# Exploring an antibody interface with Cu-Zn superoxide dismutase

The surface this antibody Fv covers on Cu-Zn superoxide dismutase is rich in charged side chains: two short strands, the turn joining them, and neighbouring loops. All structures and binding effects here are model predictions, and experiments might show something different.

Target: MAIVAIGVLCGASAAQADLTVPIAQATEHGPGKALGQITISESEYGLVFTPDIKGLKPGLHGFHVHEKPSCDPAEKDGKMTPAGGAGPHLDPDGAGKHGAPWGDGHLGDLPALYVAEDGTATHPVLAPRLNKLSQVEGHALMLHEGGDNYSDHPMKLGGGGGRFACGVVKQP

Starting Fv: VH: QVQLVQSGAEVKKPGASVKVSCKAFGYTFTDYFIHWVRQAPGQGLEWVGWIYPKSGITNYAQKFQGRVTMTRDTSISTAYMELSRLRSDDTAVYYCARLYPSYDDPSGLAYWGQGTMVTVSS VL: DIQMTQSPSSVSASVGDRVTIACRASQSISNYLNWYQQRPGKAPQLLIYAASKLQSGVPSRFSGSGSGTDFTLTINSLQPEDFATYYCQQNFDKLFTFGGGTKLEIK

The predicted pose of the binder on its target:
Amino acid sequence: MAIVAIGVLCGASAAQADLTVPIAQATEHGPGKALGQITISESEYGLVFTPDIKGLKPGLHGFHVHEKPSCDPAEKDGKMTPAGGAGPHLDPDGAGKHGAPWGDGHLGDLPALYVAEDGTATHPVLAPRLNKLSQVEGHALMLHEGGDNYSDHPMKLGGGGGRFACGVVKQP
Amino acid sequence: QVQLVQSGAEVKKPGASVKVSCKAFGYTFTDYFIHWVRQAPGQGLEWVGWIYPKSGITNYAQKFQGRVTMTRDTSISTAYMELSRLRSDDTAVYYCARLYPSYDDPSGLAYWGQGTMVTVSS
Amino acid sequence: DIQMTQSPSSVSASVGDRVTIACRASQSISNYLNWYQQRPGKAPQLLIYAASKLQSGVPSRFSGSGSGTDFTLTINSLQPEDFATYYCQQNFDKLFTFGGGTKLEIK
């Protein structure tokens, strides 16, 4: 009678419940219309971001982890910027450039999110350089108005442009 | 060409108020924050606060809360800083300034007015 | 509030010397650190933003380094026009805070 895999329980403390991040419009006046949520989960190959959001323009949208846990507007480049309080893309190692999610750019550079013709985003993406939920806790998720070509050329930061939607990833 | 032009020097008695102006040229005034920085003679730079001209929202350094009021007149692209209940240690040059757009990095104050000397003496 | 401590408060140096000025923040400010030069009777001029990025028109003998709490401005091969006062400044939070300044004097 081999009941007890006492050794089986030693790994359970590493598992963490998925994070659910409410997403709202980013406006000059603060967070606006609720758009849904993004669920973040751990996998063997990195963090998986599963959107359940709507009311978006069809196509690819730049998607990034930003440094600060705020979606409030703030001064950036001298202007009032929607979700400017989130600061720049998360870059703890000082890469100082935008790149592919598998590349050598900002750690917060994620795969772009696809928005279907009906304005919904439900297709998950995987960020291979992020492995633990703790790496995104206390930061912000950002969707940009434009796409992302995973390069600073021809447009800086992948060409995503303005900050359209934002959600704070709560600290533990 | 971004340019900030300030009002002329002022001499005030203790207890009075002073209102310094900063007229903006070469850009859309309502789109950009205006910062105020002062410098007493022989002393360092001291941030006073900012105003966002489109909405009129302000943020002041703790030291100046209750004594400083920043306003603007968008019809003439002019920002104002008023400091009340003046003391001799408010004697300083007062600057207005604006951030440079760096786009992908935090930026600094690259555009400065010429400064306005405010002297508070009995 | 985030406090900025600048050292030294003054330094005497000769043309051609290398000078290093330090700036320390009371808490991490990432790379939200700017350096300004101020000549007597003039408004400050932005030299370096984002800790290490040279503003347009600034000579390459100026450089900035650091991240988090500890930052350095270095001036290689001093020129006569470099004798001025230097300020660091943070804009990480909603408040802007300047260091106390470093006066660079000719020896």

Antibody residues are marked HC (heavy chain) or LC (light chain), and unmarked residues belong to the target. Numbering is sequential along each chain. The starting design is the first lead.

## What happens with HC tyrosine 32 to arginine, phenylalanine 33 to tryptophan, tyrosine 52 to arginine and serine 107 to proline?

Prediction: Computed binding goes down sharply. In the current lead, HC Tyr32, Phe33 and Tyr52 together cover Glu75, Gly78, Lys79 and Met80, while HC Ser107 grazes Asp77. The mutant cannot be placed reliably, perhaps because that aromatic cover is disrupted.

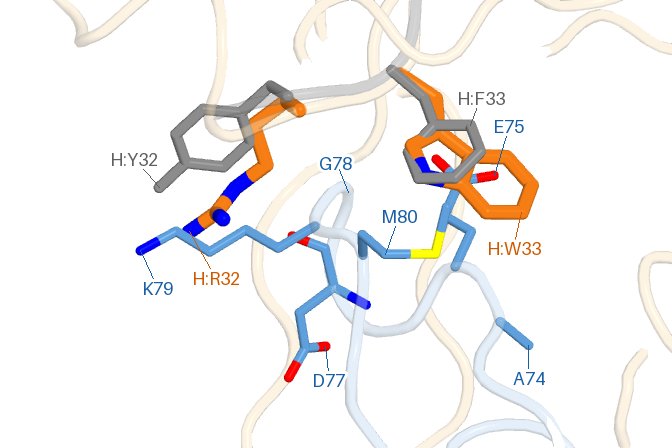
HC phenylalanine 33 to tryptophan and tyrosine 32 to arginine, overlaid on the lead's pose near Gly78 and Lys79, with old side chains gray, new ones orange and target residues blue. Each close-up shows one of several predicted models, with close polar atoms joined by dashes; a bond that most other predictions lack is treated as absent in the text.

## How about HC tyrosine 32 to leucine and phenylalanine 33 to methionine?

Prediction: Affinity is predicted to be much lower, with no dependable pose. Both replacements are hydrophobic, so greasiness alone seems insufficient. The flat HC Phe33 ring may matter against Glu75, Lys79 and Met80, though neither substitution is tested separately.

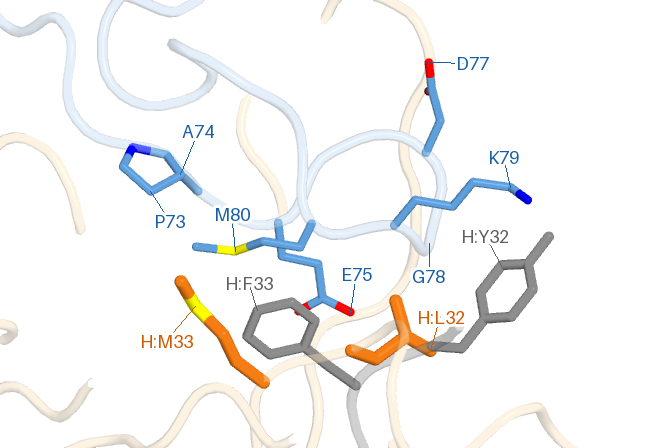
HC phenylalanine 33 to methionine and tyrosine 32 to leucine beside Glu75, Lys79 and Met80.

## What follows from HC phenylalanine 33 to aspartate and histidine 35 to tyrosine?

Prediction: Computed binding drops steeply. The lead's HC His35 hydrogen-bonds to Glu75, which HC Phe33 also touches. The mutant's placement is uncertain, but aspartate could repel that glutamate and tyrosine could crowd it.

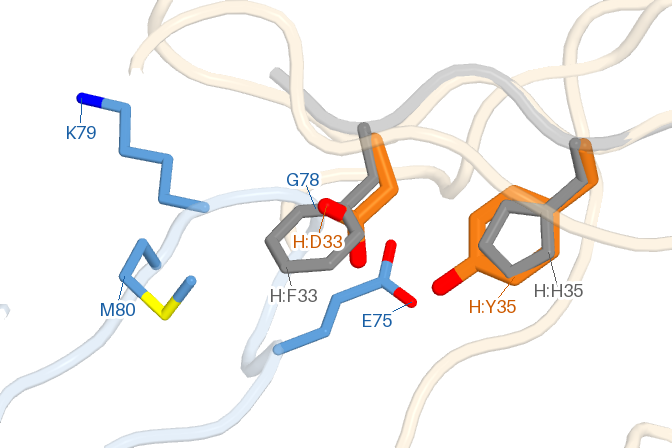
HC phenylalanine 33 to aspartate and histidine 35 to tyrosine, overlaid near Glu75.

## What do HC histidine 35 to glutamine and serine 102 to leucine do?

Prediction: This mutant has far lower predicted affinity and no convincing docked arrangement. Leucine lacks the hydroxyl that HC Ser102 offers Asp77, and glutamine may not reproduce the fit of HC His35 against Glu75.

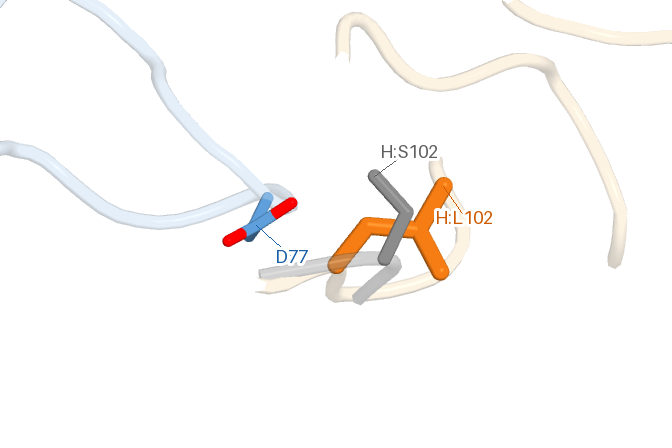
HC serine 102 to leucine, overlaid beside Asp77.

## And HC serine 102 to aspartate with LC serine 30 to glycine?

Prediction: Computed binding is about unchanged, and the current lead stays. HC Asp102 keeps the backbone hydrogen bond to Asp77 but loses the side-chain one, and HC Tyr103 also releases Asp77. LC Gly30 gives up a hydrogen bond to Glu67. These bonds appear dispensable here.

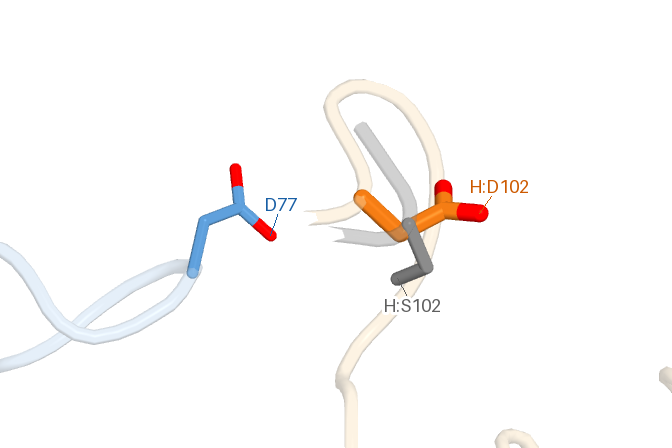
HC serine 102 to aspartate beside Asp77.

## What comes of HC histidine 35 to tyrosine and LC serine 30 to arginine?

Prediction: Modelled affinity is much lower. HC Tyr35 still hydrogen-bonds to Glu75, and LC Arg30 turns a hydrogen bond with Glu67 into a salt bridge. However, HC Leu99 loses its packing against Glu75, LC Tyr32 its packing against Pro88, and LC Phe92 its bond to Lys68. LC Lys53 also approaches the like-charged Lys156. The bulkier residues may shift the whole fit.

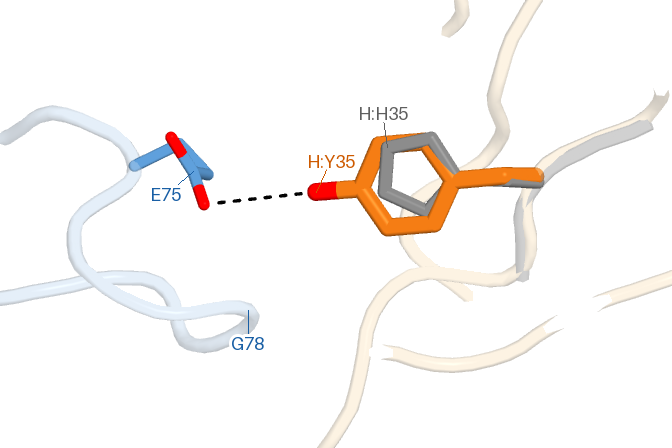
HC histidine 35 to tyrosine near Glu75 and Gly78, with the lead overlaid on the mutant's pose.

## How do HC tyrosine 52 to asparagine, tyrosine 100 to glycine, proline 101 to arginine and LC phenylalanine 92 to tryptophan fare?

Prediction: Computed binding goes up, making this the current lead. Local contacts explain little: HC Arg101 and LC Trp92 keep their predecessors' partners, Asp77 and Lys68, while HC Asn52 only brushes Met80.

Nearby, though, HC Tyr103 trades backbone bonds to Lys76 and Asp77 for packing against Lys97 and His106 and a hydrogen bond to the His98 backbone. Flexible HC Gly100 may let the loop resettle.

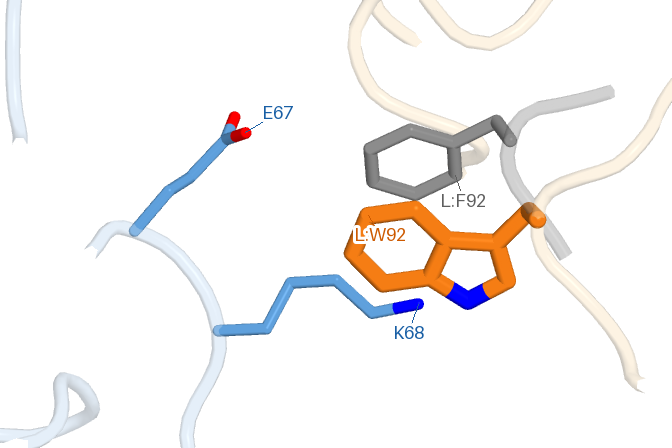
LC phenylalanine 92 to tryptophan beside Glu67 and Lys68.

## What about HC aspartate 31 to serine, serine 102 to aspartate, aspartate 104 to glycine and LC tyrosine 32 to leucine?

Prediction: Computed binding falls a long way, leaving no trustworthy pose. In the current lead, HC Asp104 forms a salt bridge with Lys76, bonds to the His89 backbone and rests against Pro88 and Leu157. Its removal is a plausible cause, although HC Ser102 (bonded to Asp77) and LC Tyr32 (against Lys68) also change. HC Asp31 has little contact to lose.

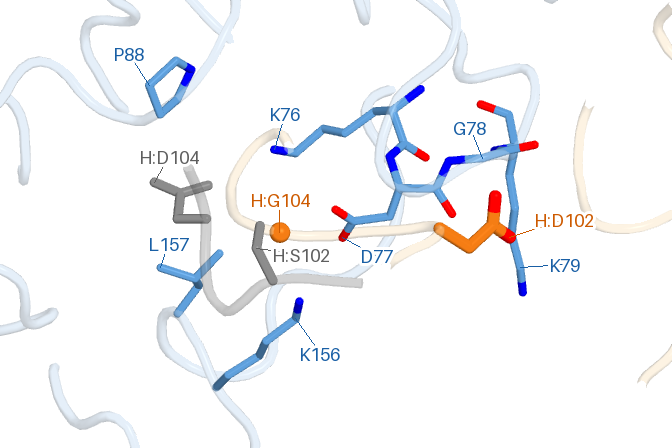
HC aspartate 104 to glycine and serine 102 to aspartate, overlaid near Lys76, Asp77 and Leu157.

## What happens with HC asparagine 52 to tyrosine and arginine 101 to proline?

Prediction: Predicted affinity is higher, and this mutant becomes the current lead. Both substitutions restore starting residues, while HC Gly100 and LC Trp92 carry forward. HC Tyr52 again lies against Met80, and HC Phe33 regains Lys79, though HC Pro101 only skims Asp77. Aromatic rings pair well with methionine, which may explain the gain.

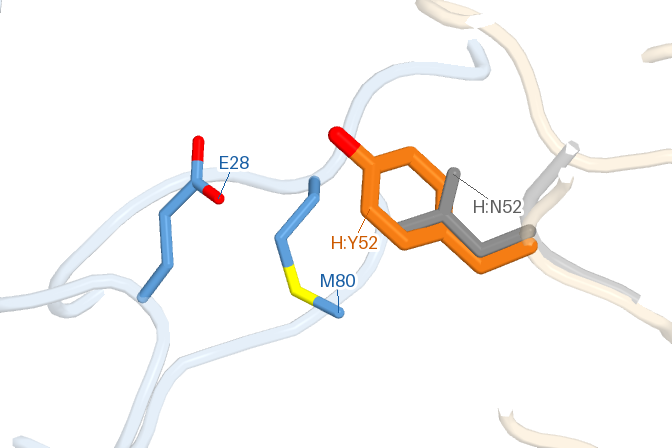
HC asparagine 52 to tyrosine near Glu28 and Met80.

## Where do HC phenylalanine 33 to glutamate and tyrosine 103 to valine take the design?

Prediction: Computed binding goes far down, and the pose is unresolved. Valine probably cannot match the reach of HC Tyr103 across Lys97, His106, Lys156 and Leu157, and it has no hydroxyl for His98 or Asp152. Glutamate, meanwhile, replaces a ring beside Glu75 with a like charge.

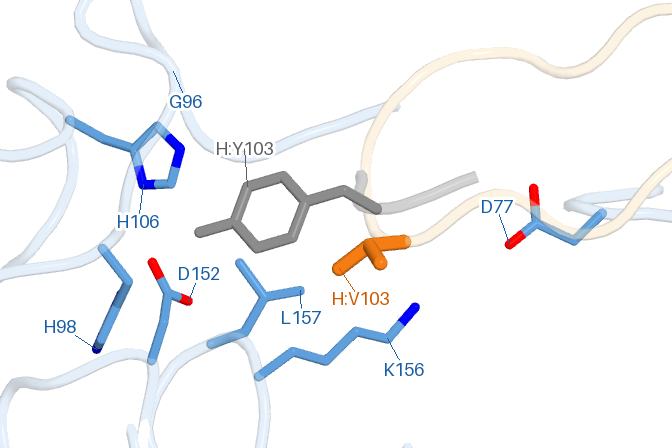
HC tyrosine 103 to valine, overlaid near His98, His106 and Asp152.

## How about HC leucine 99 to glycine and glycine 100 to tyrosine?

Prediction: Expected affinity is far lower, with no reliable structure of the complex. Glycine removes the HC Leu99 side chain that sits against Glu75 and Gly78. HC Gly100 hardly meets the target, so restoring tyrosine might act through loop shape.

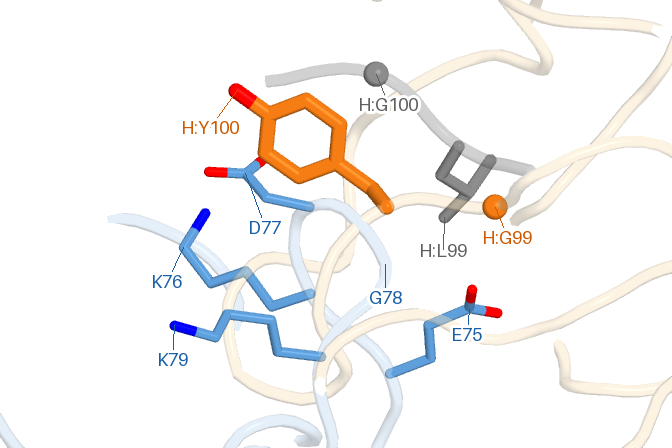
HC leucine 99 to glycine and glycine 100 to tyrosine, overlaid near Glu75, Asp77 and Gly78.

## What do HC tyrosine 52 to proline and tyrosine 103 to phenylalanine do alongside LC serine 30 to glycine and tryptophan 92 to tyrosine?

Prediction: Computed binding goes down markedly. HC Pro52 leaves Met80, and LC Gly30 loses the Glu67 bond, while LC Tyr92 holds Lys68. HC Phe103 packs against just Lys156 and makes a backbone bond to Lys76. This suggests that the missing hydroxyl anchors the ring near His98 and Asp152, though the other substitutions may contribute.

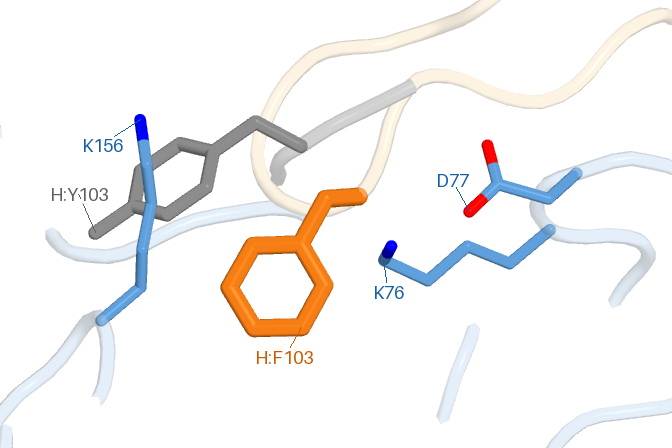
HC tyrosine 103 to phenylalanine near Lys76 and Lys156, with the lead overlaid on the mutant's pose.

## And HC tyrosine 32 to isoleucine with proline 101 to lysine?

Prediction: Predicted affinity holds roughly steady, so the current lead remains. HC Ile32 covers Gly78 and Lys79 as tyrosine does, suggesting that a ring is optional there. HC Lys101 makes fuller contact with Asp77 but forms no salt bridge.

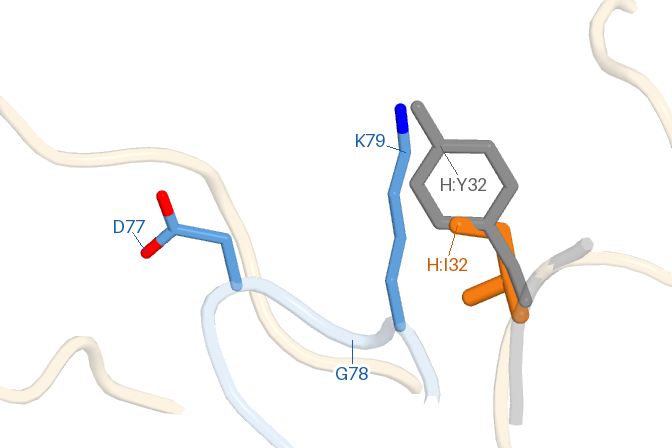
HC tyrosine 32 to isoleucine beside Gly78 and Lys79.

## What follows from LC asparagine 31 to arginine and tyrosine 32 to glycine?

Prediction: Computed binding goes up, and both substitutions are kept. Where asparagine has no lasting contact, LC Arg31 forms a salt bridge with Asp91 and hydrogen-bonds to its backbone. LC Gly32 drops a lightly engaged ring, perhaps making room for LC Trp92, which now also presses against Glu67 and Pro88. LC Ser30 loses its Glu67 bond.

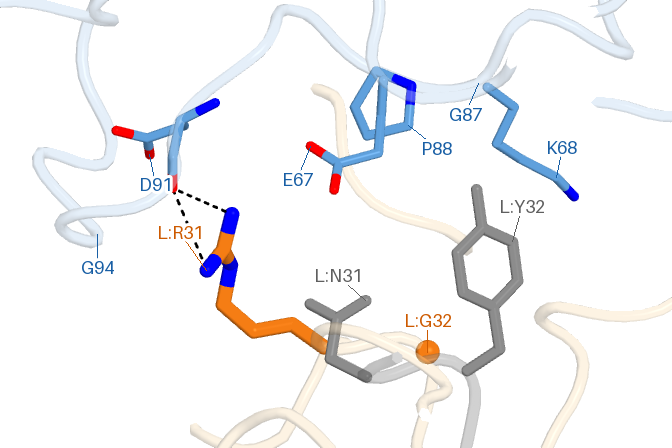
LC asparagine 31 to arginine and tyrosine 32 to glycine near Glu67, Pro88 and Asp91.

## The resulting design

This last mutant is the best overall, with far higher predicted affinity than the start and a confidently modelled interface. It carries HC tyrosine 100 to glycine, plus LC asparagine 31 to arginine, tyrosine 32 to glycine and phenylalanine 92 to tryptophan.

Final Fv: VH: QVQLVQSGAEVKKPGASVKVSCKAFGYTFTDYFIHWVRQAPGQGLEWVGWIYPKSGITNYAQKFQGRVTMTRDTSISTAYMELSRLRSDDTAVYYCARLGPSYDDPSGLAYWGQGTMVTVSS VL: DIQMTQSPSSVSASVGDRVTIACRASQSISRGLNWYQQRPGKAPQLLIYAASKLQSGVPSRFSGSGSGTDFTLTINSLQPEDFATYYCQQNWDKLFTFGGGTKLEIK

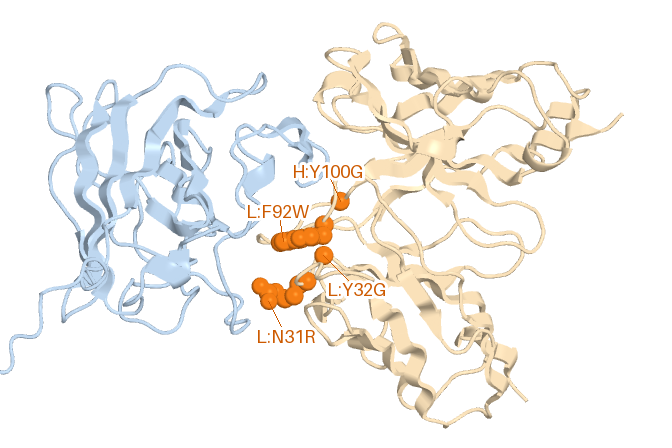
The final complex, with the target pale blue, the antibody pale orange and substituted side chains as orange spheres.

## What this target wants

Every mutant combines substitutions, so individual preferences are inferences. Along Glu75 to Met80, the predictions favor aromatic HC Phe33 and Tyr52, hydrogen-bonding HC His35 and aliphatic HC Leu99. They favor flexible HC Gly100, the ring and hydroxyl of HC Tyr103 near His98 and Asp152, and acidic HC Asp104 opposite Lys76. On the light chain, they favor positive LC Arg31 facing Asp91, tiny LC Gly32, and broad LC Trp92 over Glu67, Lys68 and Pro88.

HC positions 32 and 101 appear to tolerate some variety. The predictions argue against replacing HC Phe33 or His35, trimming HC Leu99 or Asp104, or stripping the hydroxyl from HC Tyr103.